# Side-chain swaps in a minibinder for a sigma-70 region 2 protein

The surface covered by the binder is largely helical, with nonpolar patches set among charged residues and connecting loops. It belongs to an RNA polymerase sigma-70 region 2 domain-containing protein from a Verrucomicrobiales bacterium.

Target sequence: MPQADSSNDQERFTRLLLESEPVILRSILVSIPHRADAREILQETAVALWRQFDTYDSNRPFLNWAMGYARIETRRFLARESRRAQLSRKAIEALEQEMQGTQAFDSGLEAHLATCLGKLNEKPRRLVQGYYHEGHSPKVLSQRENRSVEAIYKTIQRARRDLQACIERQLNSELA

Starting binder, a 64-residue design with three helices: MLTFKEYKDIILAFAEQAYRNAGLTEDEIQEQLGVAREMLKGIDEESAKQIAKIVLPYLLINPN

Predicted starting complex, target first:
Amino acid sequence: MPQADSSNDQERFTRLLLESEPVILRSILVSIPHRADAREILQETAVALWRQFDTYDSNRPFLNWAMGYARIETRRFLARESRRAQLSRKAIEALEQEMQGTQAFDSGLEAHLATCLGKLNEKPRRLVQGYYHEGHSPKVLSQRENRSVEAIYKTIQRARRDLQACIERQLNSELA
Amino acid sequence: MLTFKEYKDIILAFAEQAYRNAGLTEDEIQEQLGVAREMLKGIDEESAKQIAKIVLPYLLINPN
């Protein structure tokens, strides 16, 4: 086997892993919200990914491929851990399926979200972005907009429903 | 900035949506949300914020 190929694979793997690792870790945390345990699962995932890197199809997003191994390692961890409250297997599978956001991480859904955000009037859009993306509390938004906290929350909830409907129309249009 | 509680609420809303989309029964959903709340007692605020940011797009896109 060529020695240059092996050395190049190590450098390429390290770059791909470092770029993906924060997202992988945070995805594990959704199922296992204990940082030490999630880091252990990430470490096992990284070992498994390296051992299987020769099988990685570079036409497939690395994060999507890596998340498959993270799911396996999460299940292995849960099989040996019995001392803490745990989600059931069915619940973990539900979370994983919801975040099989290979599609949501795929630029197609992000592009639809960006389009639909642009269709909101400026005020509802600003509130949604402030609340969800910037992490501003309804109290902070209330002060900035000079509106009650309840009014802010209701506007955000209406805008969320409008975004969901808009995204569904975009996806249905593509399927038709 | 959202409060620590509000970050946890986003995470729990995502979990509930995921459970419903996967077809868990209402009894299973309430049981698993109880487990999730217990697990989130041990989380630090920065981790809750980071998880909330990751799940937010799915919460907005995958309606029940």

All structures and binding changes described here come from computation, not laboratory measurement. Each round applies swaps to the current lead, initially the starting binder.

## Round 1: F14W/V35D

Relative to the current lead, F14W/V35D makes the predicted interaction much weaker. Binder F14 rests against target L95, E98 and M99, and binder V35 against target A85, Q86 and L87. The variant cannot be placed reliably, so crowding by tryptophan and partial burial of aspartate are only possible explanations.

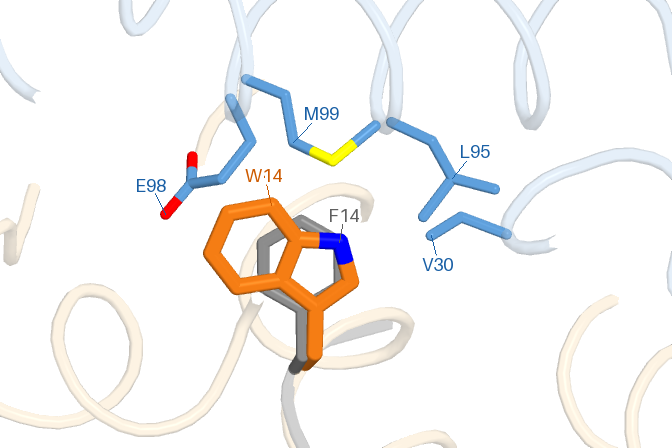
F14W overlaid on the earlier pose near target L95, E98 and M99, with the old side chain gray, the new one orange and target residues blue. These views use one predicted model apiece and draw its polar contacts as dashes; the description keeps to bonds found in a majority of the models.

## Round 2: F14L/Y58L

As a variant of the current lead, F14L/Y58L is a weaker predicted binder. Both original rings touch target M99, and binder Y58 also reaches target A104. No dependable complex emerges, but leucines may cover this surface less fully.

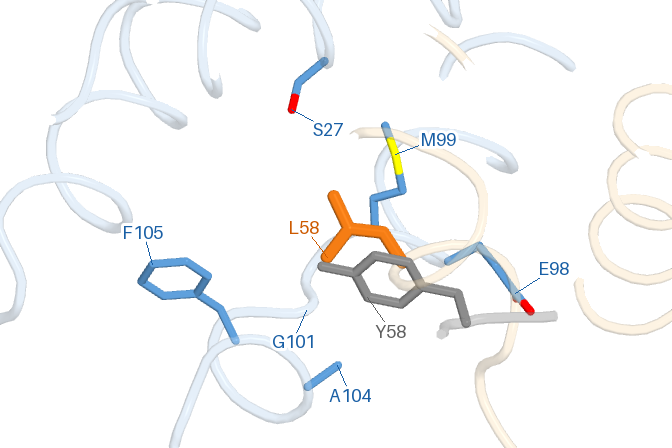
Y58L overlaid on the earlier pose near target M99 and A104.

## Round 3: N21R/A36F

N21R/A36F appears to improve predicted binding and becomes the current lead. In helix 1, arginine turns a hydrogen bond with target E98 into a salt bridge. In helix 2, alanine only grazes target L87, whereas phenylalanine spans P33, L87 and L95. Either gain could outweigh the lost salt bridge between binder D44 and target R35.

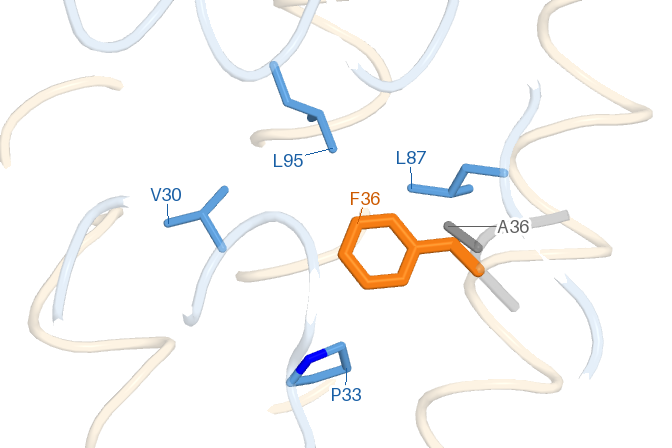
A36F with target P33, L87 and L95.

## Round 4: V35D/M39A/P63S

The computed verdict on V35D/M39A/P63S is much worse binding. Aspartate hardly meets the target's 85–87 loop, alanine gives up methionine's contact with target L87, and the binder moves. Serine gains a hydrogen bond to target Q164, which probably cannot offset the lost nonpolar packing.

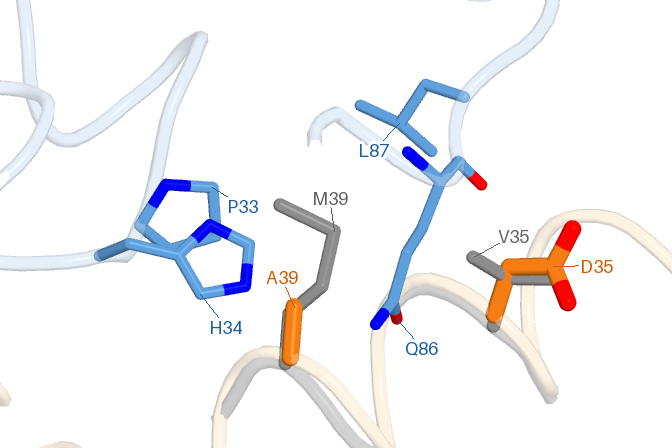
M39A and V35D near target P33, H34, Q86 and L87, with the old binder overlaid on the new pose.

## Round 5: Y19R/L60F/P63N

Against the current lead, Y19R/L60F/P63N greatly weakens the modelled interaction. Binder Y19 lies over target A91, A94 and L95, a nonpolar patch unlikely to suit arginine. Binder L60 touches target L113, while binder P63 skims target Q164. Without a trustworthy pose, the cause remains open.

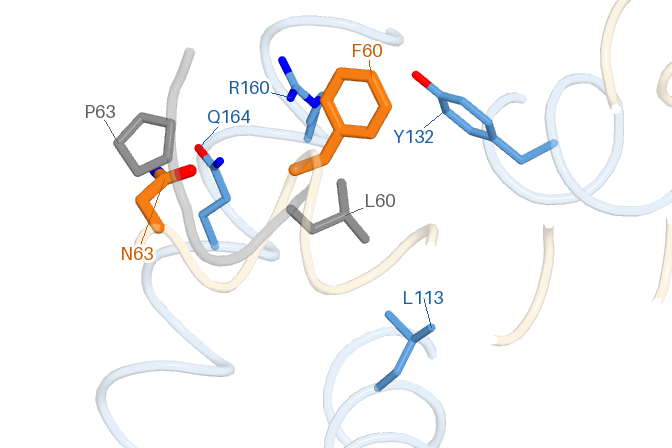
L60F and P63N overlaid on the earlier pose near target L113 and Q164.

## Round 6: V35D/Y58V

The V35D/Y58V variant is expected to bind more weakly than the current lead. Aspartate again makes little contact with the target loop. As the binder repositions, valine keeps target M99 and meets E98 and T102, but loses tyrosine's reach to A104 and L109. Every V35D variant fares poorly, although none isolates that swap.

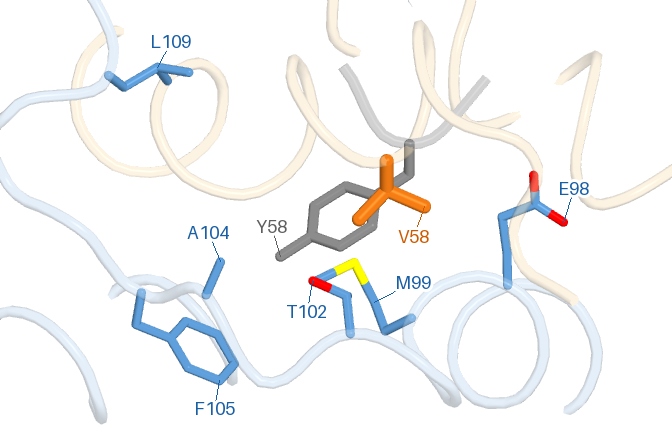
Y58V with target E98, M99, T102, A104 and L109.

## Round 7: M1H/A18V/I61M

M1H/A18V/I61M appears to impair predicted binding severely. Binder M1 has no consistent partner, binder I61 touches target I167, and binder A18 sits against target A94, L95 and E98. Valine might crowd that meeting of helices, but the variant's placement is too uncertain to tell.

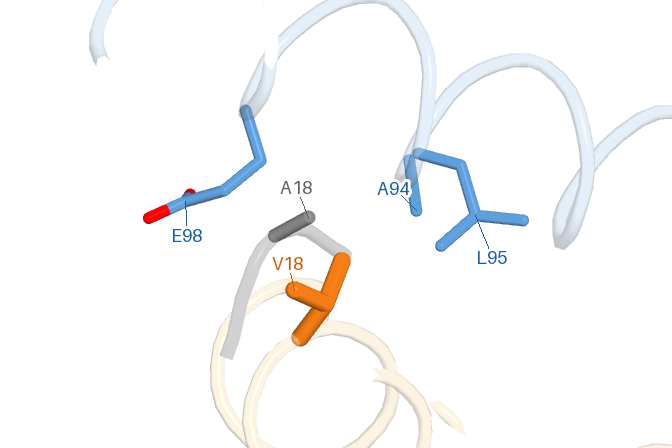
A18V with target A94, L95 and E98.

## Round 8: I43T/V55G

For I43T/V55G the computed verdict is improved binding, making it the current lead. In the loop after helix 2, threonine keeps isoleucine's contact with target P33 and adds a hydrogen bond to its backbone. Glycine relinquishes valine's contact with target V30. The binder also resettles, bringing its L2 against target E110, L113 and A114, so the gain may arise partly away from the swaps.

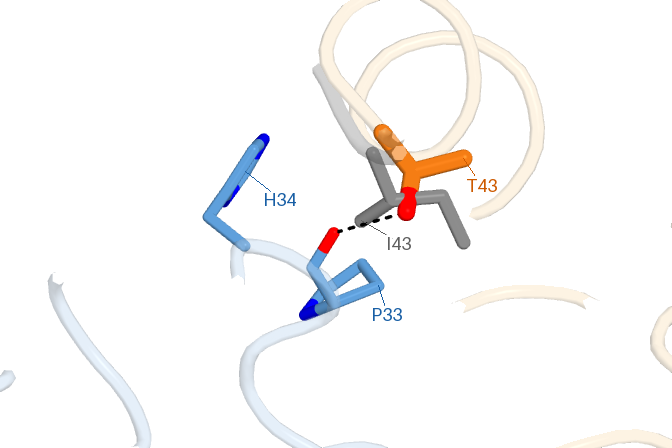
I43T near target P33 and H34, with the old binder overlaid on the new pose.

## Round 9: L12Y/A18I

Compared with the current lead, L12Y/A18I weakens the predicted interaction. Tyrosine adds target H133 to leucine's contact with Y132. Isoleucine keeps alanine's partners, yet binder F14 loses target L95 and E98. A branched residue at 18 may hold the helices apart, which would also fit round 7.

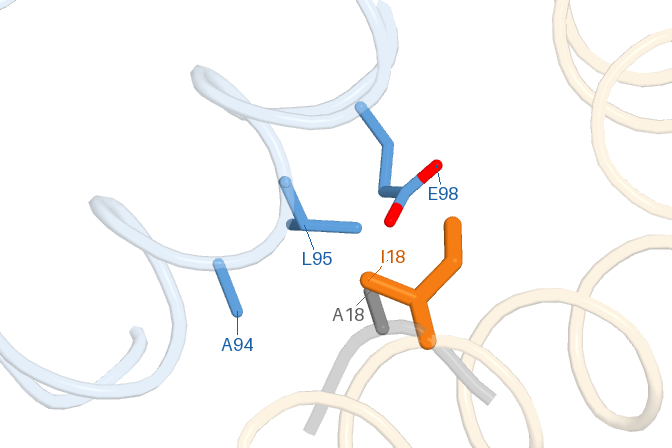
A18I with target A94, L95 and E98.

## Round 10: R21N/R37K/M39K

As a variant of the current lead, R21N/R37K/M39K is a far weaker predicted binder. Asparagine reduces the salt bridge with target E98 to a hydrogen bond. Lysine 37 loses arginine's hydrogen bonds to the backbone of target Y131 and Y132. Lysine 39 bonds to target A85's backbone but brings charge beside P33 and L87. Each could contribute.

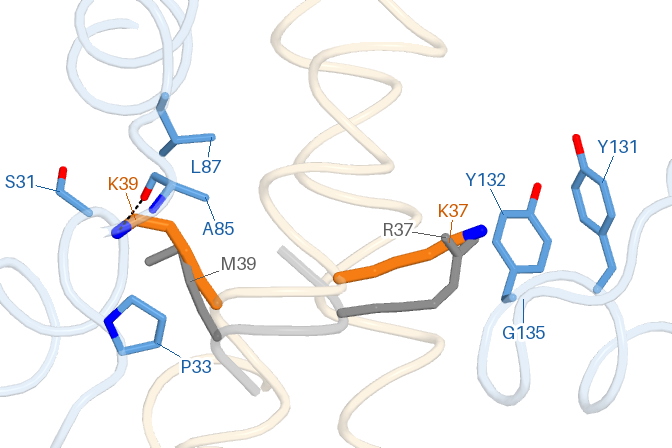
M39K and R37K with target P33, A85, L87, Y131 and Y132.

## Round 11: E6M/R37P

E6M/R37P appears to damage modelled binding badly. Binder E6 normally touches target L117. Proline cannot reproduce binder R37's hydrogen bonds to the target backbone and may distort helix 2, although no reliable complex is available to confirm this.

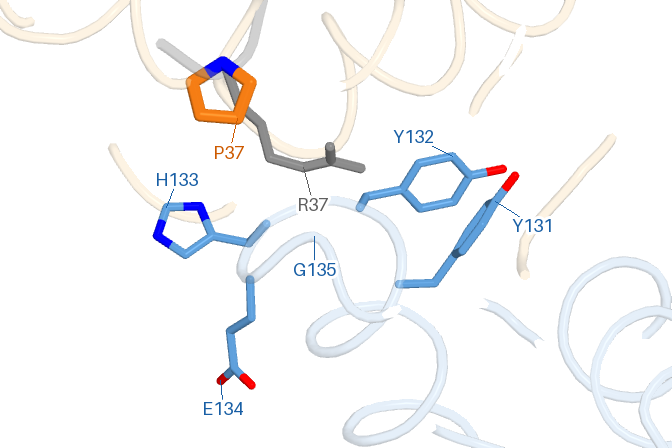
R37P overlaid on the earlier pose near target Y131, Y132 and G135.

## Round 12: Y19F/G55V/I61Y

The predicted verdict on Y19F/G55V/I61Y is better binding, and all three swaps carry forward. Phenylalanine keeps target A91, A94 and L95 while shedding a hydroxyl. Valine restores contact with target V30, and tyrosine reaches target L171 where isoleucine only brushed Q164. Binder E16 also gains a salt bridge with target R160. The credit cannot be divided.

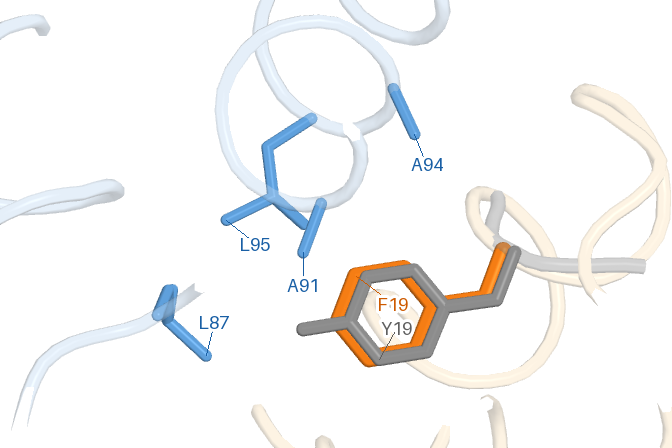
Y19F with target A91, A94 and L95.

## Round 13: E26F/Q32K

Relative to the current lead, E26F/Q32K makes the expected interaction far weaker. Binder E26 has no lasting target contact, whereas binder Q32 touches target S88 and A91 and hydrogen-bonds to the S88 backbone. Lysine may not reproduce that bond, but the variant's position is unresolved.

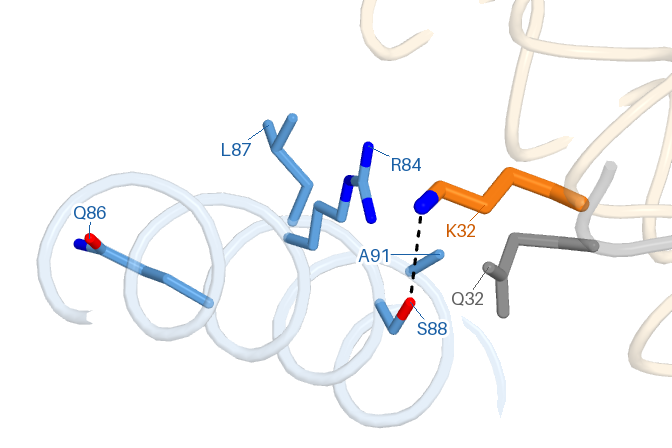
Q32K with target S88 and A91.

## Round 14: L2Y/I51T

The L2Y/I51T variant is predicted to bind much more weakly. Tyrosine abandons leucine's site on target E110, L113 and A114. In helix 3, threonine keeps target P33 and bonds to L29's backbone, but loses isoleucine's packing against L29 and V30. The binder shifts, plausibly because both nonpolar anchors loosen.

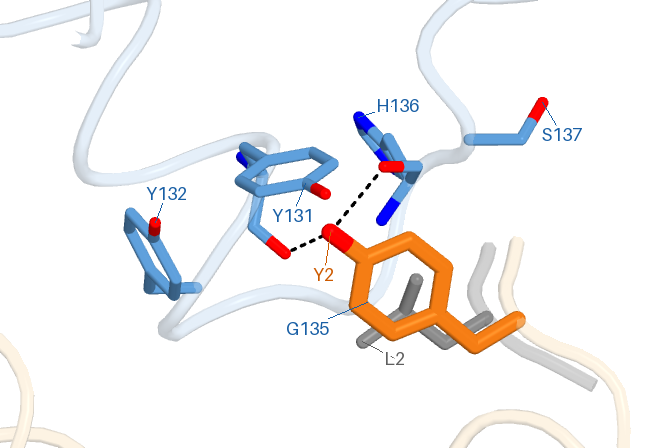
L2Y near target Y131, Y132 and G135, with the old binder overlaid on the new pose.

## Round 15: L2A/F14Y

L2A/F14Y appears to impair predicted binding greatly. Alanine also vacates leucine's site, and the binder moves, its Y7 losing target E110 as in round 14. The new tyrosine bonds to the backbone of target L95 and M99, without rescuing the variant. These shared losses suggest that position 2 needs leucine's particular fit.

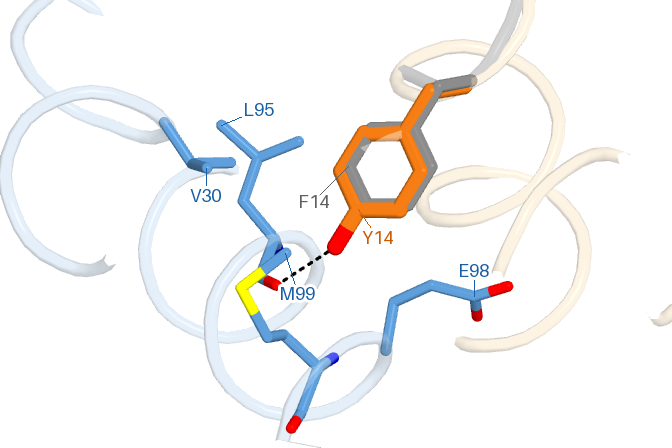
F14Y near target V30, L95, E98 and M99, with the old binder overlaid on the new pose.

## Round 16: K5Q/D9V

The computed verdict on K5Q/D9V is improved binding, and it becomes the current lead. Glutamine retains lysine's contact with target H133 but drops Q129. Valine keeps aspartate's partners, target Y132 and H133, while forfeiting a hydrogen bond to the H133 backbone. Binder K8 now touches H133 too. Uncharged side chains may suit these rings better.

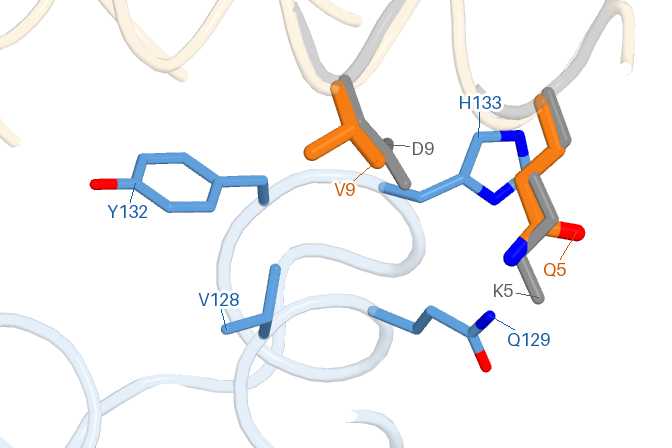
D9V and K5Q with target Q129, Y132 and H133.

## The resulting design

The best design carries K5Q/D9V/Y19F/N21R/A36F/I43T/I61Y. It is predicted to bind far better than the starting binder, with a confidently modelled interface.

Final sequence: MLTFQEYKVIILAFAEQAFRRAGLTEDEIQEQLGVFREMLKGTDEESAKQIAKIVLPYLLYNPN

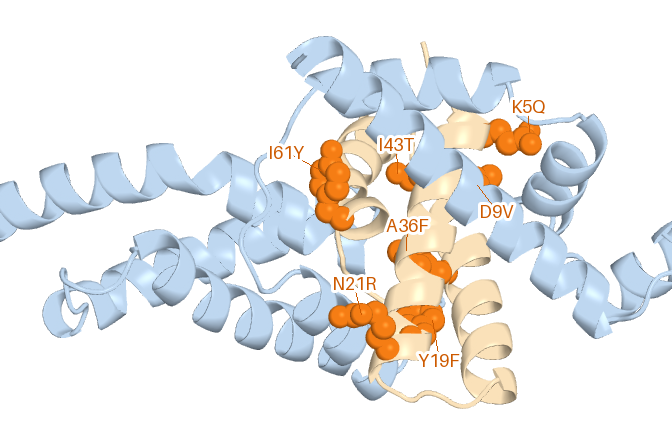
The whole final complex, with the target pale blue, the binder pale orange and side chains differing from the start as orange spheres.

## What the target wants from a binder

The predictions favor a nonpolar centre, although the swaps always come in combination, so individual preferences are inferences. Binder F14 and F19 cover the target helix around L95, with a small alanine at 18. Binder V35, F36 and M39 enclose target L87, while binder I51 and V55 meet target V30. Binder L2 anchors beside target L113, and the Y58 ring covers target M99.

Around this centre, the models favor arginine at binder position 21 for target E98, and uncharged residues at 5 and 9 beside target H133. Binder Q32, R37 and T43 supply hydrogen bonds to the target backbone at S88, Y131/Y132 and P33, respectively.

The predictions argue against charge at binder positions 19, 35 and 39, branching at 18, smaller aliphatic residues at 58, and replacing L2, F14, Q32 or R37. A new hydrogen bond seems a poor exchange for nonpolar packing at 51.